Substitutions in a minibinder against a VanZ-like protein

The target was a VanZ-like domain-containing protein from Chloroflexota, possibly a single domain of it. The site was a largely hydrophobic helical surface with a few charged and loop residues at its edges.

Target sequence: MFVENRQAGRWLGDFLPLLLWMGLIFWLSSRPTLIAIEHELWQKLFYKSAHVFTYAVLCWLWWRALSARRETGWHVLLAAVLLAGLYGVSDEIHQLYVPGRHGQAADVLFDLSGALAAVLLVRRWPWLRSV

The starting design, a minibinder of 94 residues: KEEEIESLKFLIADFKAFIAVLKILIKAKDEKIKKLKEEVEEEEDDPPSEEEREEKKEMVKDLKADVKALKKLLKALKKALKKLEKEKKKLENS

Here is the predicted structure of the unmutated complex.
Amino acid sequence: MFVENRQAGRWLGDFLPLLLWMGLIFWLSSRPTLIAIEHELWQKLFYKSAHVFTYAVLCWLWWRALSARRETGWHVLLAAVLLAGLYGVSDEIHQLYVPGRHGQAADVLFDLSGALAAVLLVRRWPWLRSV
Amino acid sequence: KEEEIESLKFLIADFKAFIAVLKILIKAKDEKIKKLKEEVEEEEDDPPSEEEREEKKEMVKDLKADVKALKKLLKALKKALKKLEKEKKKLENS
Repeated sequence: MFVENRQAGRWLGDFLPLLLWMGLIFWLSSRPTLIAIEHELWQKLFYKSAHVFTYAVLCWLWWRALSARRETGWHVLLAAVLLAGLYGVSDEIHQLYVPGRHGQAADVLFDLSGALAAVLLVRRWPWLRSV
Repeated sequence: KEEEIESLKFLIADFKAFIAVLKILIKAKDEKIKKLKEEVEEEEDDPPSEEEREEKKEMVKDLKADVKALKKLLKALKKALKKLEKEKKKLENS
């Protein structure tokens, strides 16, 4: 029954990294500040870049999970972007209730920019499907 | 064909979920604006300082800009959803 074991392993391999990454985002988002940079401009740049990178990875993980069970096409790519963005909007809601945090609508734009960058990378370098 | 329709159904549900959560975010920010305005105008034995009042006014300004931007995104998503639902009907009828 190798096929059944391989399918179960693929479900875990497809979704576990995604769930771990989402849990990490939630944990980091629940804390007021983890990295303090003395210069205000540099701190803003660091956290905006972190949004882009973090949500690029999230979109890639969503795409990995979805493309394992679906035809790979523009519908799946856009769905991955929207799922990453949905998590970003949910995180903005969560931040309204975290002391010391003030969610910004601009962060959603950086999250979506990261997700779109992941789509471009996946289309440009197809071997990212195998990782 | 059948796989394409299933992918489109998932994408439509995804758009609907995004729109729903975005509405919740907009509502939450509107409620915070209302609360901050009440705190600025509230009469107390120990009223807020001029610095506190200006800080809260700046927060309200930022939140209003956020709500405006989020409403524009919401409008764009609703427009895209309508197009996707129309495309789904075309595929189901062909």

All structures and binding effects here came from computation rather than measurement.

At the start, the binder's first helix ran along the target from W74 and H75, past L82 and V89, to L96. Its second helix touched the target loop at Q104 and A105. Each trial was made from the running best and compared with it.

In trial 1, F18W/L22V was predicted to be strongly detrimental to binding. Binder F18 had packed against target L82, G85, L86 and V89, whereas the tryptophan reached only L82 and G85. The shorter V22 lost the leucine's contact with target V89, and the binder shifted position. Glycine leaves room on a helix surface for a ring, and the larger indole may have fitted that space poorly, though either substitution could have caused the loss.

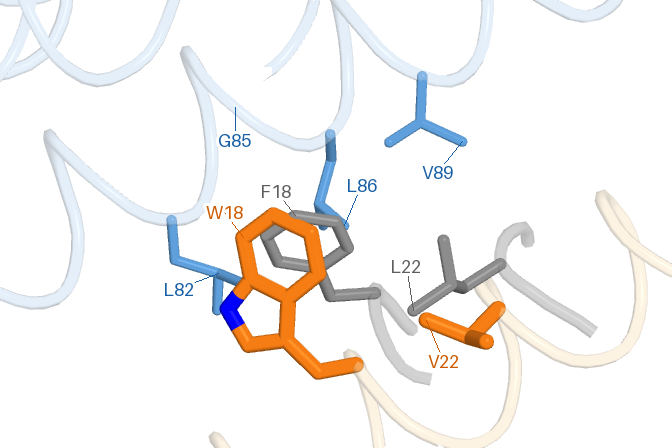
F18W/L22V beside target L82, G85, L86 and V89, with old side chains in gray, new ones in orange and target residues in blue. Each close-up shows one of several predicted models, with close polar atoms joined by dashes; the text follows the consensus of the predictions, so the two can differ.

In trial 2, the L11E/D66N variant reduced predicted binding. Binder L11 had lain against target W74, H75, L78 and A79. Glutamate stayed against W74 and hydrogen-bonded to H75 but let go of L78 and A79. Binder N66 traded the aspartate's hydrogen bond to the target A105 backbone for one to target D107. The new polar contacts probably did not make up for the lost packing.

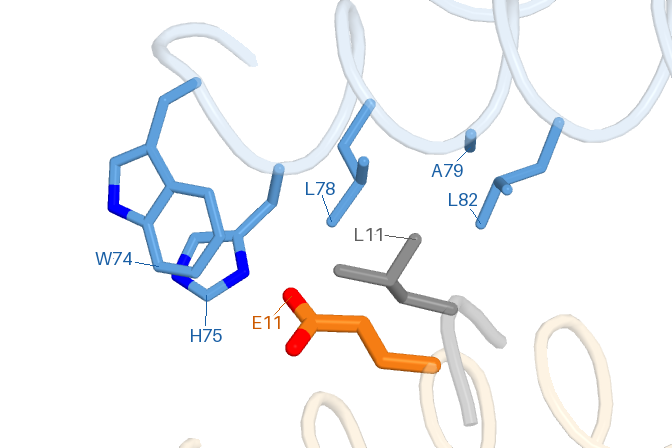
L11E with target W74, H75, L78, A79 and L82.

Trial 3 tested F15V/A28F/K29M/D66N, and predicted binding was greatly diminished. No reliable bound structure emerged, so only the old contacts offered clues. Binder F15 had covered target L78 and L82, which valine would struggle to span, and phenylalanine added bulk at binder position 28, near target L96 and Y97. Methionine could not reproduce the hydrogen bond from the binder K29 amine to the target G103 backbone.

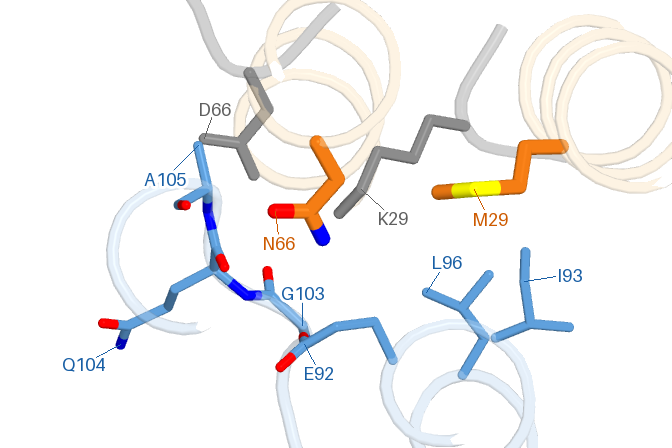
D66N and K29M with target E92, L96, G103, Q104 and A105.

For trial 4, D14S/L73R was predicted to be very harmful to binding, and the binder could not be placed with confidence. Binder D14 had rested on target L82 and L83, where serine would offer little nonpolar surface. Arginine at binder position 73 brought a charge near hydrophobic target V108. Either might have been responsible.

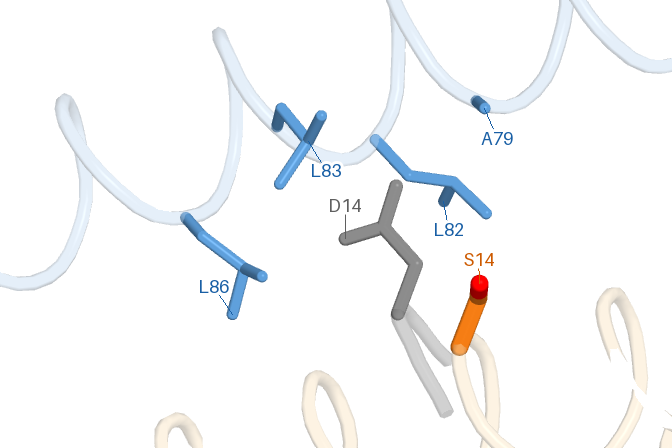
D14S with target A79, L82, L83 and L86.

In trial 5, E4A/F18L/L25M/L70I sharply reduced predicted binding and left the complex uncertain. Binder E4 had only grazed the target, and binder L70 had touched target A105. Binder F18 and L25 were more central, the latter lying against target V89, E92 and I93. Both stayed hydrophobic, which suggested that shape might matter as well as greasiness.

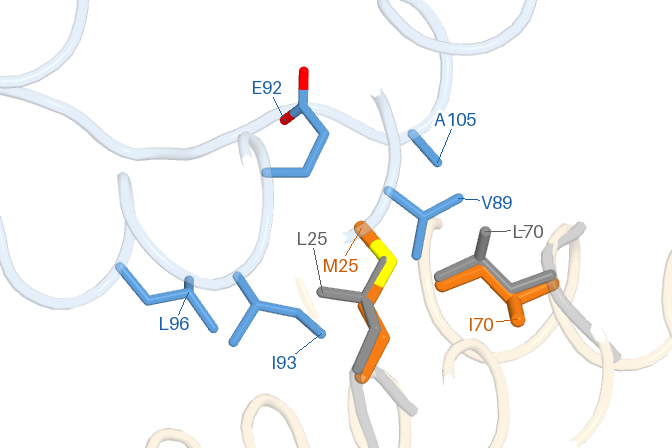
L25M and L70I with target V89, E92, I93, L96 and A105.

Trial 6 introduced L8F/F10I/L11I/L70D, and modelled binding was diminished. Binder position 8 lost its contact with target H75, and I10 kept none of the phenylalanine's contacts with target L66, R70, A79 and L83. Binder I11 held target H75, L78 and A79 but missed W74, while D70 left target A105 and only brushed V108. Thinner packing at several points was the likely cost.

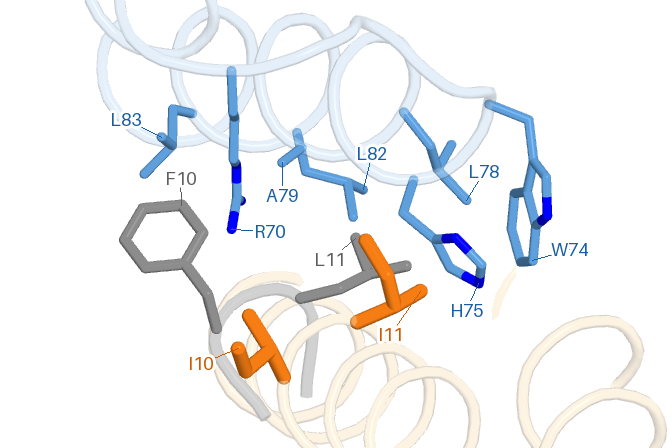
L11I and F10I with target R70, W74, H75, L78, A79 and L83.

In trial 7, L22Y/A28F was predicted to be highly detrimental, with no dependable binding arrangement. Binder L22 had packed against target V89, and binder A28 had lightly touched target L96 and Y97. Aromatic rings at these positions may have crowded the helices apart.

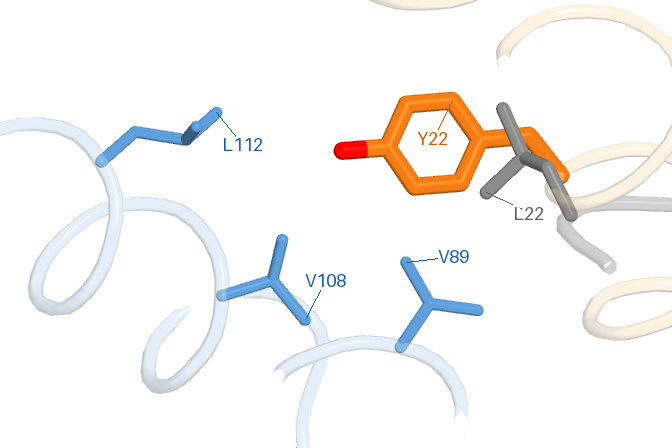
L22Y with target V89, V108 and L112.

In trial 8, M59Y/D66S improved predicted binding, and the variant became the running best. Neither new side chain made much contact: binder Y59 grazed target L96, and S66 grazed target E92 after giving up the hydrogen bond to A105. Elsewhere, binder K29 formed a salt bridge with target E92 and binder L73 packed against target L112, while binder L22 and L70 loosened their contacts. The binder may have settled more favorably, but the K29 and L73 gains had also appeared in trial 2, so the contacts did not fully explain the result.

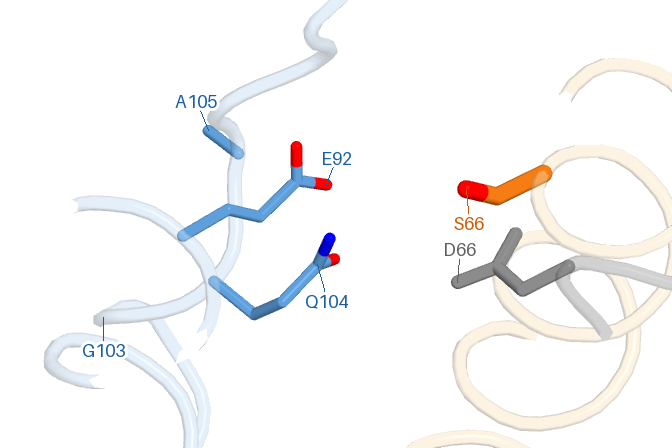
D66S with target E92, G103, Q104 and A105.

Trial 9 added L11G/D14T/A28L/E52D to this design, and predicted binding was weakened. Glycine removed the packing of binder L11 against target H75, L78 and A79, and is also a poor helix former, making it the likeliest cause. Binder T14 kept target L82 and L83. Binder L28 reached target I93 as binder I24 lost it, and position 52 stayed off the interface.

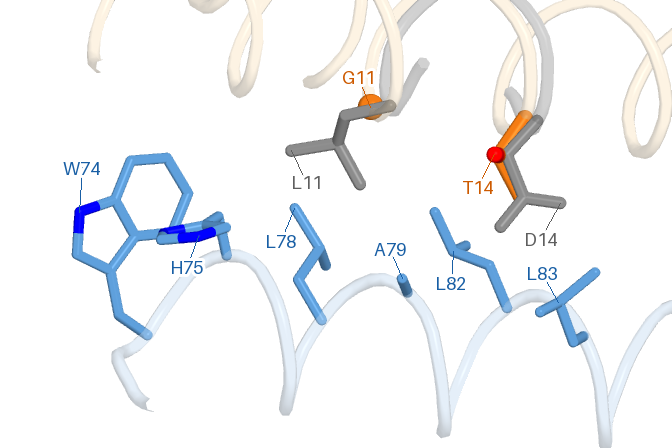
L11G and D14T with target W74, H75, L78, A79, L82 and L83.

For trial 10, F18L/V21I/L22A/K56R was predicted to be severely detrimental, and no convincing complex formed. In the running best, binder F18 reached target L112 as well as L82, G85, L86 and V89, an area leucine would be unlikely to cover. Isoleucine also enlarged binder position 21 against target L86 and V89, whereas binder L22 and K56 had contributed little contact. Each replacement of F18 had now accompanied a large loss, though never in isolation.

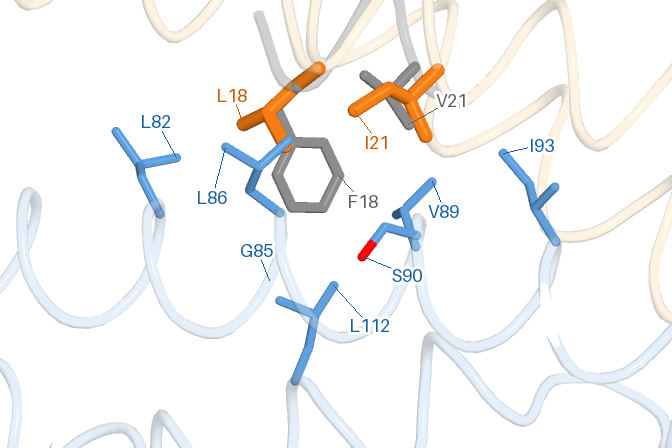
F18L and V21I with target L82, G85, L86, V89 and L112.

In trial 11, A17V/E55Y did essentially nothing to predicted binding and was not kept. Binder V17 packed against target L86, which alanine had only skimmed, and binder Y55 made a new contact with target H102. Why the added contacts brought no benefit was unclear.

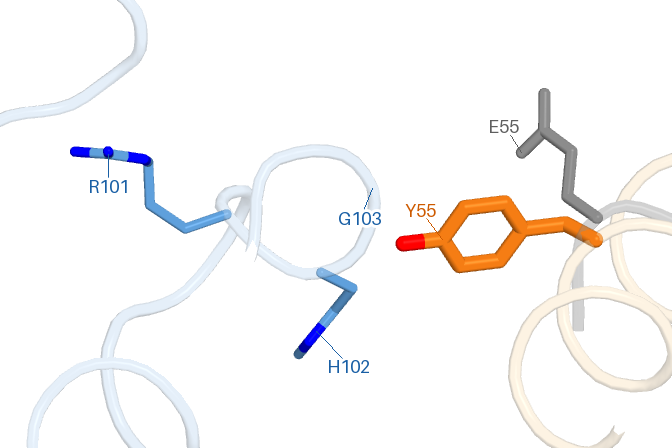
E55Y with target R101, H102 and G103.

Trial 12 tested E4I/L25V, and predicted binding fell steeply, leaving no trustworthy bound structure. Binder E4 had only a slight contact with target H75, so suspicion fell on binder L25. Valine is shorter and less suited to a helix, and probably could not fill the space against target V89, E92 and I93.

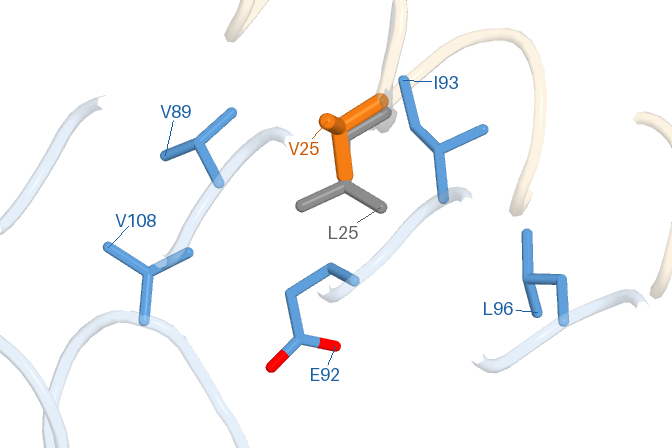
L25V with target V89, E92, I93, L96 and V108.

In trial 13, L8N/D14N/K29R/E55D was predicted to be very damaging, and the binder's position was unresolved. Asparagine replaced binder L8 against target H75 and left position 14 polar against target L82 and L83. Arginine kept the charge of binder K29 but may not have matched its fit against target E92 and L96. Binder E55 had made no lasting contact.

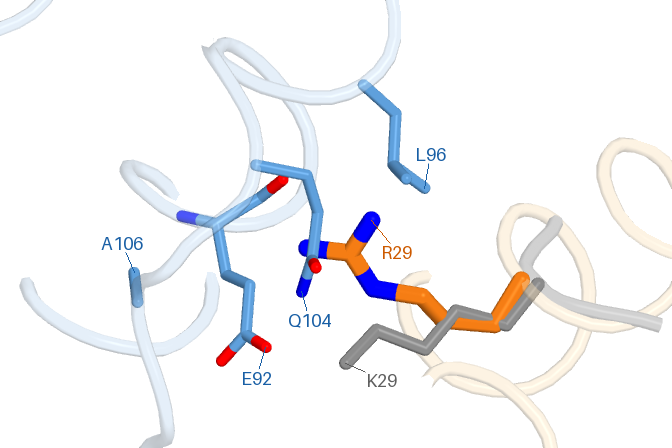
K29R laid onto the earlier design's pose, with target E92, L96, Q104 and A106.

In trial 14, K32D/L63N greatly reduced predicted binding, with no credible placement on the target. The old contacts did not account for this, since binder K32 only brushed target L96 and binder L63 had no stable target contact. The leucine may instead have helped hold the binder's helices together.

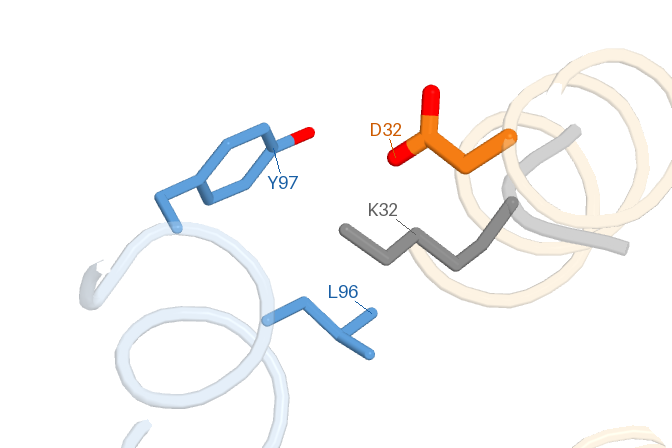
K32D laid onto the earlier design's pose, with target L96 and Y97.

Trial 15 introduced L25W/L73W, and modelled binding was much diminished, again without a reliable complex. Binder L25 had fitted against target V89, E92 and I93, and binder L73 against target L109 and L112. Tryptophan may have been too large for either place. Together with the methionine and valine variants, this suggested a close fit to leucine at position 25.

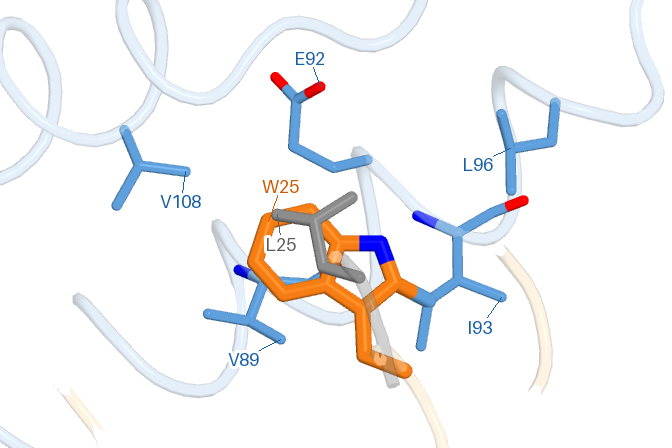
L25W with target V89, E92, I93, L96 and V108.

In trial 16, S7K/L8I/D14L/V21G was predicted to be beneficial, and it became the running best. Binder K7 formed a salt bridge with target E71 while still packing against H75. Binder L14 replaced a charge with a nonpolar side chain against target L82 and L83 and also reached A79, a plausible advantage over the polar residues tried there. Binder I8 and G21 made only light contact, but binder A17 and L22 now packed against target L86 and V89, perhaps because glycine let the helix sit closer. No substitution could be credited alone.

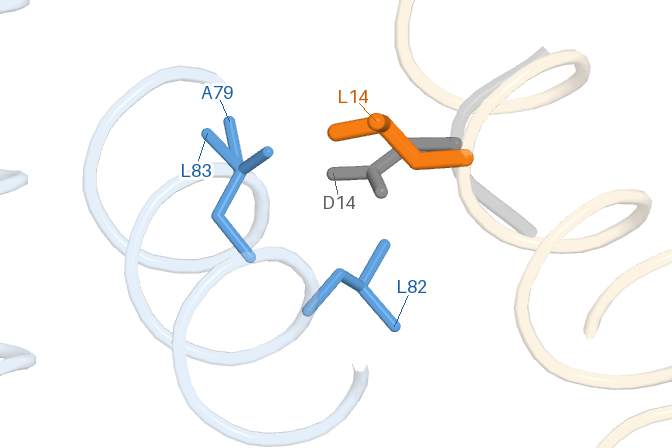
D14L with target A79, L82 and L83.

The overall best design was therefore S7K/L8I/D14L/V21G/M59Y/D66S, predicted to bind far better than the start, with a confidently modelled interface.

Final sequence: KEEEIEKIKFLIALFKAFIAGLKILIKAKDEKIKKLKEEVEEEEDDPPSEEEREEKKEYVKDLKASVKALKKLLKALKKALKKLEKEKKKLENS

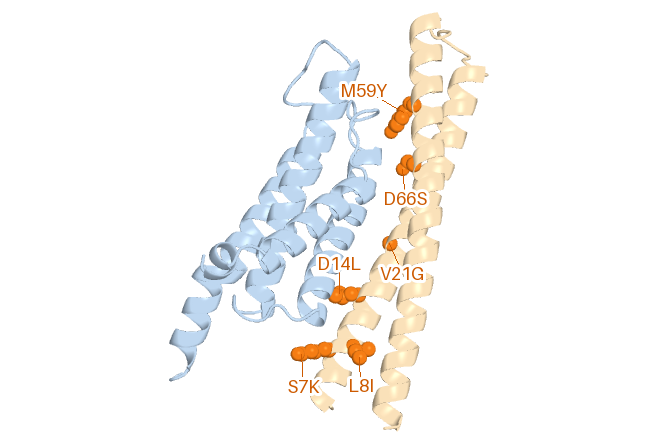
The whole final complex, with the target in pale blue, the binder in pale orange and side chains that differ from the start as orange spheres.

The predictions favored a continuous hydrophobic face on the binder's first helix. It needed leucine at 11 against target W74, H75, L78 and A79, phenylalanine at 15 against L78 and L82, phenylalanine at 18 over G85, and leucine at 25 against V89 and I93. Leucine at binder 14 and 22 filled out this face, and binder L73 covered target L109 and L112. Complementary charges sat at the edges, with binder K7 paired to target E71, binder K29 to target E92, and binder E58 and D62 to target K44. The favored second helix also carried Y59, finally against target H102, and S66.

Because substitutions always came in groups, the cautions remained inferences. The predictions argued against reshaping binder L11, F18 or L25, placing large aromatics at binder 22, 28 or 73, and putting polar side chains against the target's leucines. Extra contacts alone did not guarantee better predicted binding.